The starting design was a helical minibinder of 94 residues that rested against its target, a YjgF-like protein from leotiomyceta, through its second, third and fourth helices and a connecting loop.

Target sequence: MSKFQLFDYAGWGEFAATEVHMSQSVRVGDRIEISGQGKFGILNTLEVPCANQRLQAQIENAFANVDLALKNAGASKGVGQAYKVVSYHCPLGEKTTELMVKAFRKHFPDHRPLWTEIGVAKLGLPDMKVEIEVVAVAD

Starting design: MREFSEREKEEARETLRRIAREVRREGRDLTVEEMREVLEGAHIANGVPVSDGGGDLYYEYLRWLLKKHLSDDDADFLARKMKRSMEALLRALQ

A model of the two together, with the target as the first chain:
């Protein structure tokens, strides 16, 4: 067995493993790293009328997918085991940071992770506004 | 994410099949309600997150999910119709 172990959660993770030749999480000892996670979730609707509500929904979907990827790789408390966050934004605006801080307070009530916030010209899929990767500790 | 019963999954599969049949027979695009039903149907039948919104890779993912429950022809048909209908809707929202 190699010194690292790869994980691909059901749905997008399995699809990406097959069709994009990538994995969602890697575990090396008790350290877990994940690929950037984005907007996939059931909260997107065709009727969300406000750009800020769409951005907030994408942020929460990204955190839900981070949680899924971490649990799939052996962090049973999911997002709460993350200690470093890198977030990518298209675009990076004042409202973006405000919503991210709100999400941080919600998802990290007991610690303050390291954070690098990056504005980028484009993300991997059209209409994607945010992508989040983390480093976490396993159980 | 809640788990879905086998009954709920079968109802979702039947809905997907019905929409494919009706839209193909009538030679039309999906209504907004049908777009919701396709996304919800794919979500329920597969028990995995599904998103609205764009990109060719996303519609390949939707097609991949649909192929687990529909014929290849119906899955491809619904994914193409979803792409067309969603792109038209997003243009209208700009």

On the binder's third helix, Leu57, Tyr58, Tyr61 and Trp64 covered a largely aromatic patch around target Trp12, Phe15 and Phe40. The preceding loop and parts of the second and fourth helices met the target loop running from Phe40 to Glu47. All structures and binding changes described here were predicted by a computational model, not measured. Each round made substitutions in the parent, the best design up to that point, and was judged against it.

## Round 1: V48P

The loop substitution V48P was computed to be unfavorable. Valine had rested against target Ala10 and Gly11, which proline only grazed. The binder shifted, and its Asp52 lost a hydrogen bond to the backbone of target Thr45, suggesting that the rigid ring suited this loop poorly.

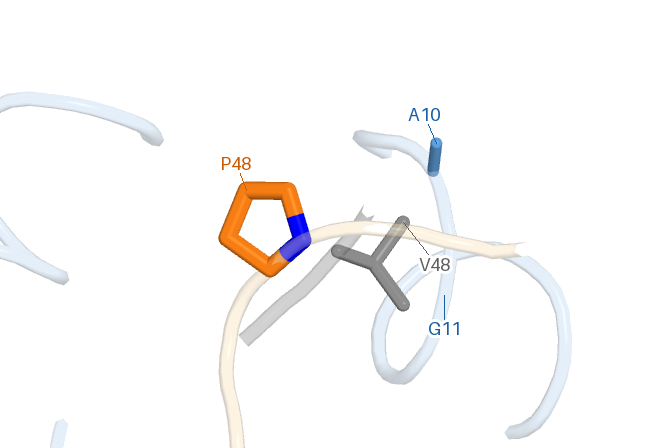
V48P beside target Ala10 and Gly11, with the old side chain in gray, the new one in orange and target residues in blue. Each close-up shows one of several predicted models, with close polar atoms joined by dashes; the text counts only contacts that most of the models share.

## Round 2: L93F

L93F, in the fourth helix, was computed to be neutral, and the parent was retained. Leucine had marginal contact with target Arg54, and phenylalanine had equally little with target Thr45. The larger hydrophobic group apparently found no surface to bury.

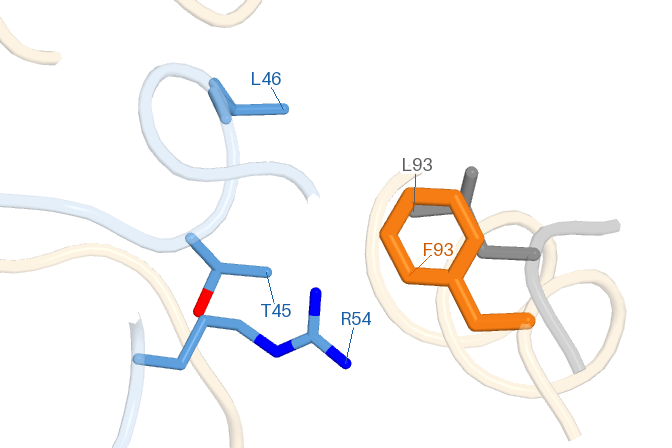
L93F near target Thr45, Leu46 and Arg54.

## Round 3: R36E

Reversing a charge on the second helix with R36E was computed to be unfavorable. Arginine had formed a salt bridge with target Glu47, whereas glutamate lay against target Leu46. Losing the ion pair probably contributed, as may the loss of the bond from binder Asp52 to target Thr45.

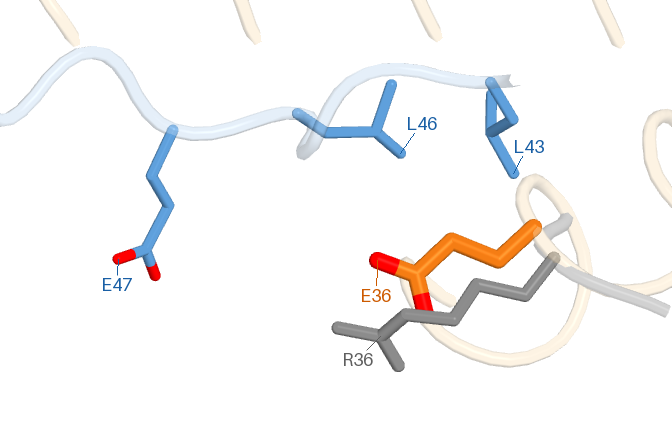
R36E with target Leu43, Leu46 and Glu47.

## Round 4: V50F/Y61S

The computed effect of V50F/Y61S was strongly unfavorable, and the binder could no longer be placed reliably. Its loop residue Val50 had been peripheral, but Tyr61 had contacted target Gly11, Trp12, Phe15 and Phe40 and hydrogen-bonded to the Trp12 backbone. Removal of that ring was the likelier cause, although the substitutions were not separated.

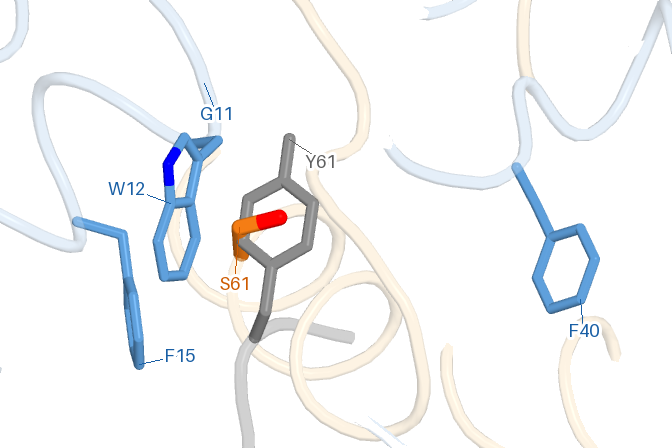
Y61S among target Gly11, Trp12, Phe15 and Phe40.

## Round 5: E60I/M86S

E60I/M86S, spanning the third and fourth helices, was computed to be unfavorable. Isoleucine made fuller contact with target Phe15 than glutamate had, but serine gave up methionine's contact with target Leu46. As the binder moved, its Met35 also left Leu46 and its Arg36 salt bridge broke, losses that plausibly outweighed the gain.

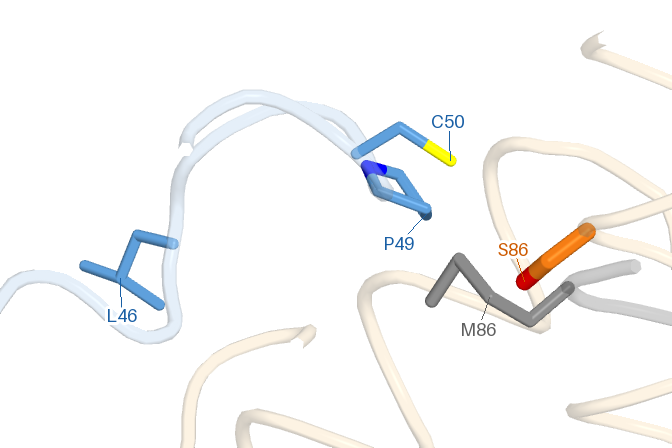
M86S with target Leu46, Pro49 and Cys50.

## Round 6: D52E/G54E

The loop pair D52E/G54E was computed to be favorable and was carried forward. Asp52 had hydrogen-bonded to the backbone of target Thr45 and Leu46. The longer Glu52 bonded to both the backbone and side chain of Thr45 and lay against Leu46, while its own backbone bonded to target Lys39.

Binder Gly54 had scarcely reached the target, whereas Glu54 rested on target Pro126 and Asp127 and made a backbone hydrogen bond to the latter. The added bonds and packing may have offset the closeness of two negative charges, though neither substitution could be credited alone.

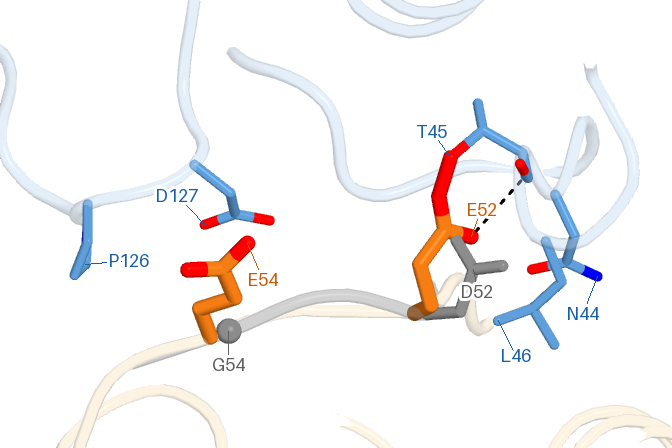
D52E/G54E with target Asn44, Thr45, Leu46, Pro126 and Asp127.

## Round 7: N46S/E54Y

Against the new parent, N46S/E54Y was computed to be highly unfavorable. Binder position 46, in the second helix, had no stable target contact in either form. Tyr54 still touched target Asp127 but lost the hydrogen bond to it and the contact with Pro126, and binder Glu52 lost its bond to target Lys39. The bulky ring may have unsettled the loop, although an indirect effect of N46S remained possible.

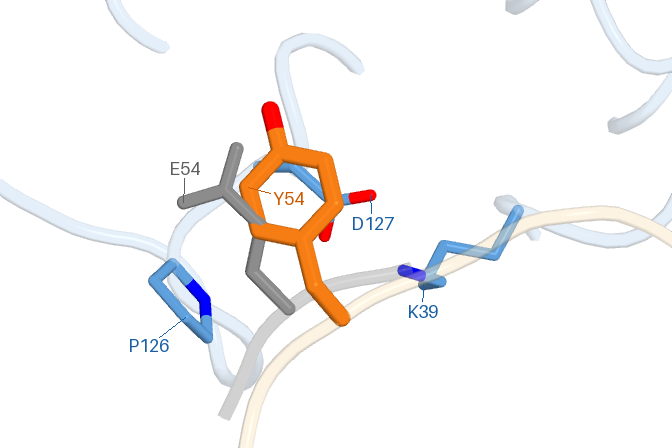
E54Y near target Lys39, Pro126 and Asp127.

## Round 8: G41A

Adding a methyl group to the binder's second helix with G41A was computed to be unfavorable. Neither residue engaged the target, so direct contacts did not explain the result. The binder nevertheless moved, drawing its Pro49 away from target Gly41 and Ile42.

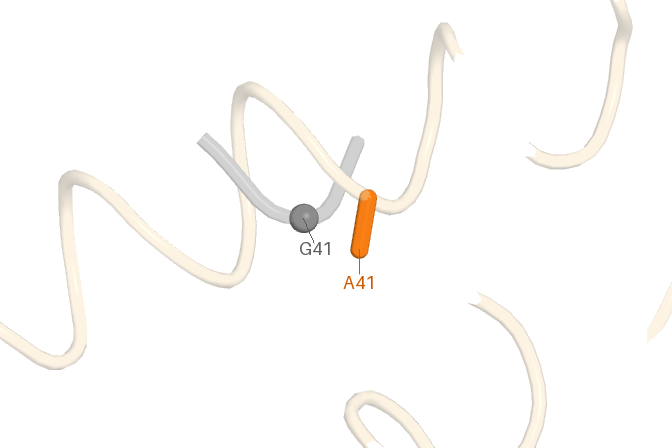
G41A in the binder, with no target residue near enough to be drawn.

## Round 9: S51D

For S51D, in the loop, the computed change was unfavorable. Serine had hydrogen-bonded to the backbone of target Lys39, and aspartate formed a salt bridge with that lysine instead. The binder shifted and its Pro49 lost contact with target Gly41 and Ile42, so the ion pair seemingly came at the expense of the loop's fit.

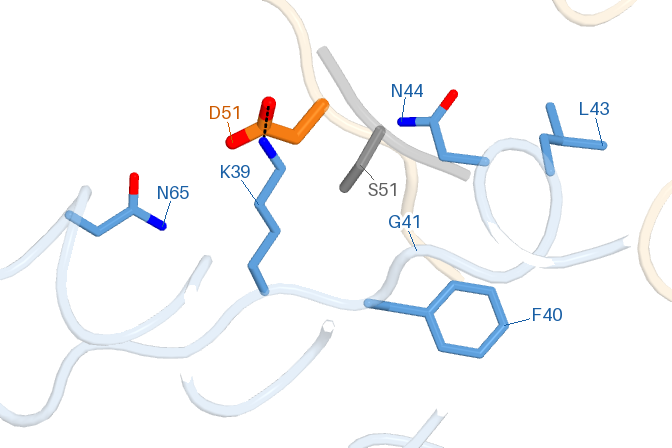
S51D with target Lys39, Phe40, Gly41 and Asn44.

## Round 10: P49K/E54K

Two loop lysines, introduced as P49K/E54K, were computed to be unfavorable. Lys54 formed a salt bridge with target Asp127 but lacked the earlier backbone hydrogen bond, and Lys49 abandoned proline's contacts with target Gly41 and Ile42. The displaced binder also lost its Arg36 salt bridge. Any benefit of pairing opposite charges appeared too small to cover these losses.

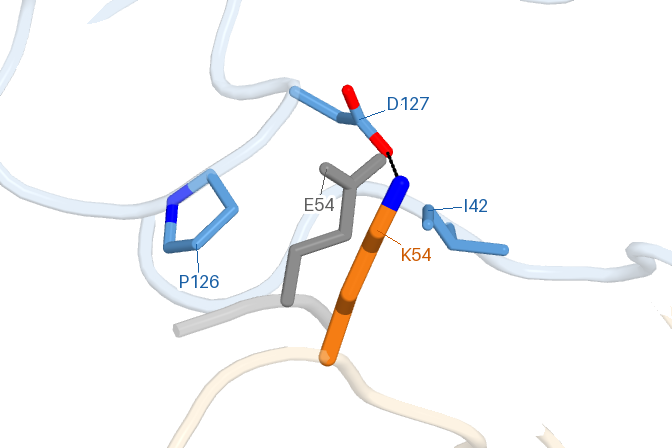
E54K with target Ile42, Pro126 and Asp127.

## Round 11: Y58F

Y58F, which removed a hydroxyl from the third helix, was computed to be unfavorable. Both rings lay against target Phe40, yet binder Glu52 lost its hydrogen bonds and packing with target Thr45. The hydroxyl may therefore have helped indirectly to position the loop.

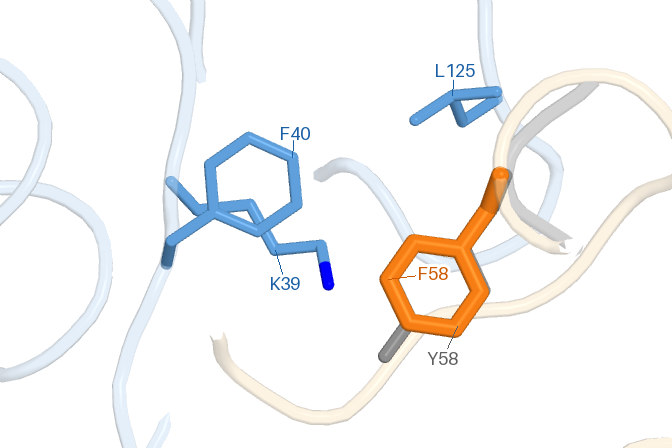
Y58F beside target Lys39, Phe40 and Leu125.

## Round 12: Y58F/Y61V

The combination Y58F/Y61V was computed to be strongly unfavorable, leaving no dependable model of the complex. Because Y58F alone had preserved the docking, the further damage pointed to Y61V. Valine, like serine, presumably could not span target Gly11, Trp12 and Phe15 or reach the Trp12 backbone as tyrosine had.

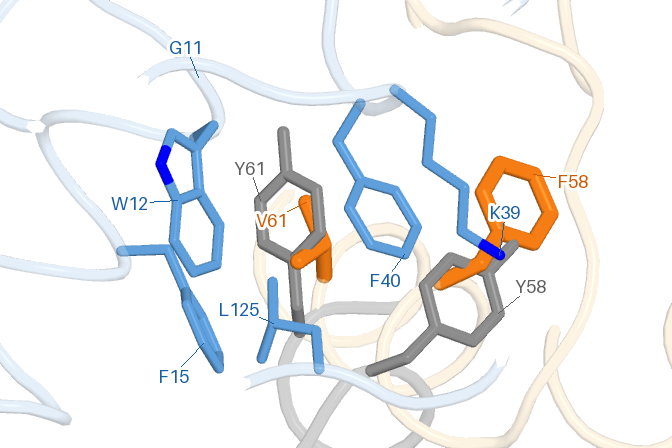
Y58F/Y61V with target Gly11, Trp12, Phe15 and Phe40.

## Round 13: L93R

L93R was computed to be favorable and joined the parent. Leucine had no lasting target contact, whereas arginine hydrogen-bonded to the backbone of target Thr45 and Leu46. Binder Met35 and Leu39 also settled onto Leu46, and Val32 onto target Glu47. A long hydrogen-bond donor seemed to suit these backbone carbonyls better than leucine or phenylalanine, despite the nearby positive charge of target Arg54.

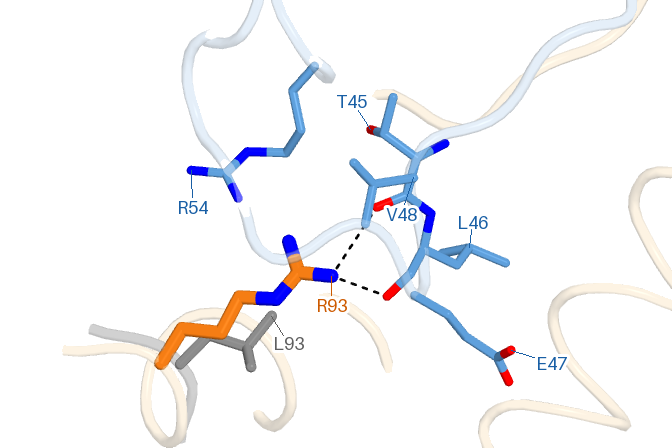
L93R with target Thr45, Leu46, Glu47 and Arg54.

## Round 14: P49S/V50I

The adjacent loop substitutions P49S/V50I were computed to be unfavorable. Pro49 had rested on target Gly41, and Val50 had shared a backbone-to-backbone hydrogen bond with it. Their replacements only brushed that glycine, which suggested a looser fit between the two loops.

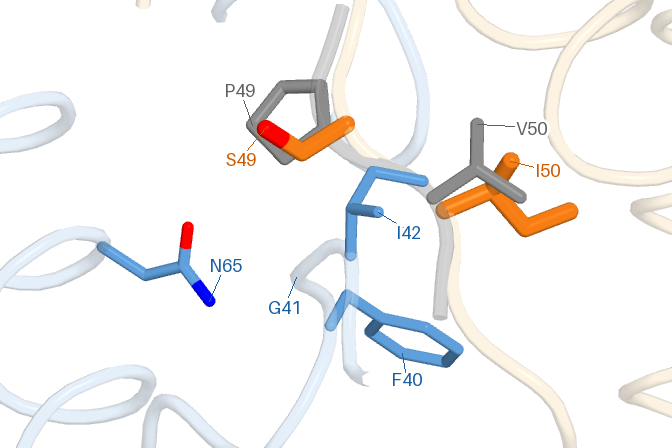
P49S/V50I near target Phe40, Gly41 and Ile42.

## Round 15: A42V

A favorable change was computed for A42V, in the second helix, and it was kept. Neither alanine nor valine made stable contact with the target, and the interface contacts offered no explanation. Better packing within the binder was one possibility.

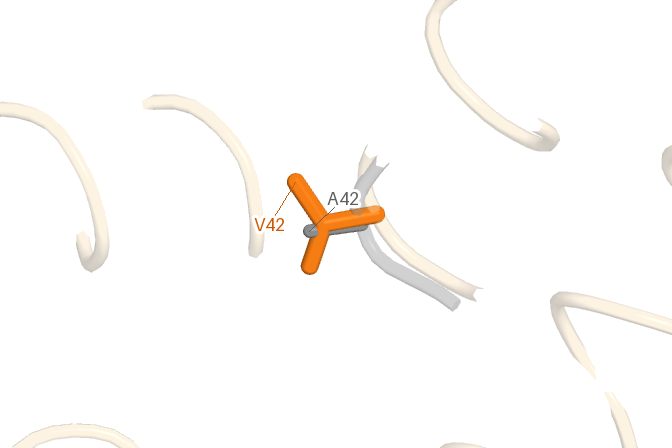
A42V in the binder, with no target residue close enough to appear.

## Round 16: R36A/P49S

R36A/P49S was computed to be markedly unfavorable. In this parent Arg36 only skimmed target Asn44, Leu46 and Glu47, and alanine had no stable contact, while Ser49 kept proline's contact with target Gly41. Elsewhere, binder Val32 and His43 parted from target Glu47 and Ile42, and Ser51 lost a backbone hydrogen bond with Gly41. The large penalty may have reflected these scattered losses, but could not be assigned to either substitution.

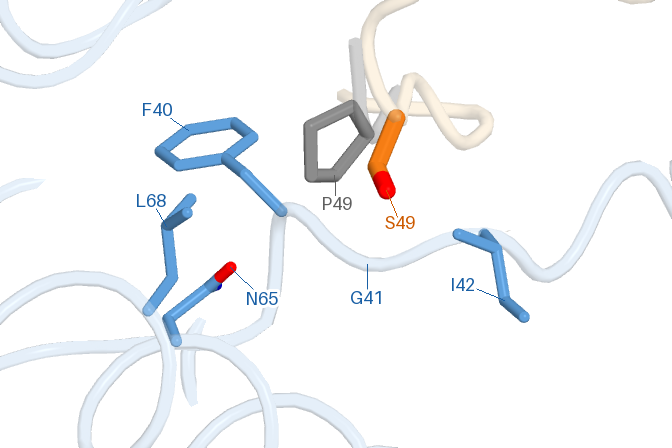
P49S with target Phe40, Gly41 and Ile42.

## The best design and what the target favored

The best design carried A42V/D52E/G54E/L93R. It was predicted to bind far better than the starting design, through a confidently modelled interface.

Final design: MREFSEREKEEARETLRRIAREVRREGRDLTVEEMREVLEGVHIANGVPVSEGEGDLYYEYLRWLLKKHLSDDDADFLARKMKRSMEALLRARQ

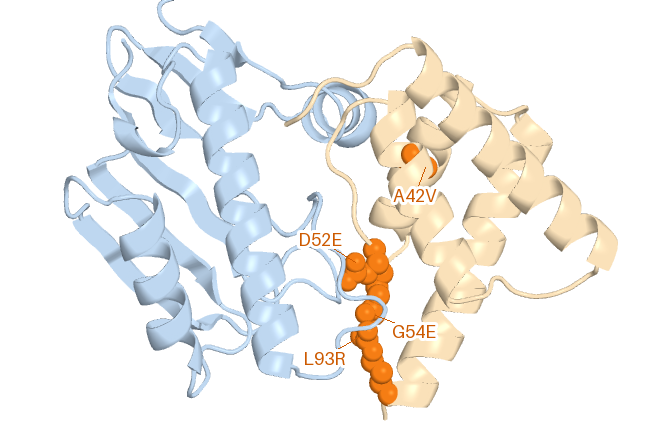
The whole final complex, with the target in pale blue, the binder in pale orange and side chains that differ from the start as orange spheres.

The predictions favored a binder that covered the target's Trp12, Phe15 and Phe40 patch with large hydrophobic and aromatic side chains. Tyrosine was preferred at binder positions 58 and 61, flanked by Leu57 and Trp64, which were never varied. Along the target's loops, they favored hydrogen bonding: Ser51 to target Lys39 and Gly41, Arg93 to the backbone of target Thr45 and Leu46, and the jointly introduced Glu52 and Glu54 to target Thr45 and Asp127. Binder Met35, Leu39 and Leu89 gave target Leu46 a nonpolar surround, and valine was preferred to alanine at binder position 42, away from the interface.

The predictions went against designs that shrank Tyr61, removed the Tyr58 hydroxyl, or replaced binder Arg36, Gly41 or the loop residues from Val48 to Ser51. They also gave no support to new salt bridges with target Lys39 or Asp127 when these came with a shifted binder and lost loop contacts.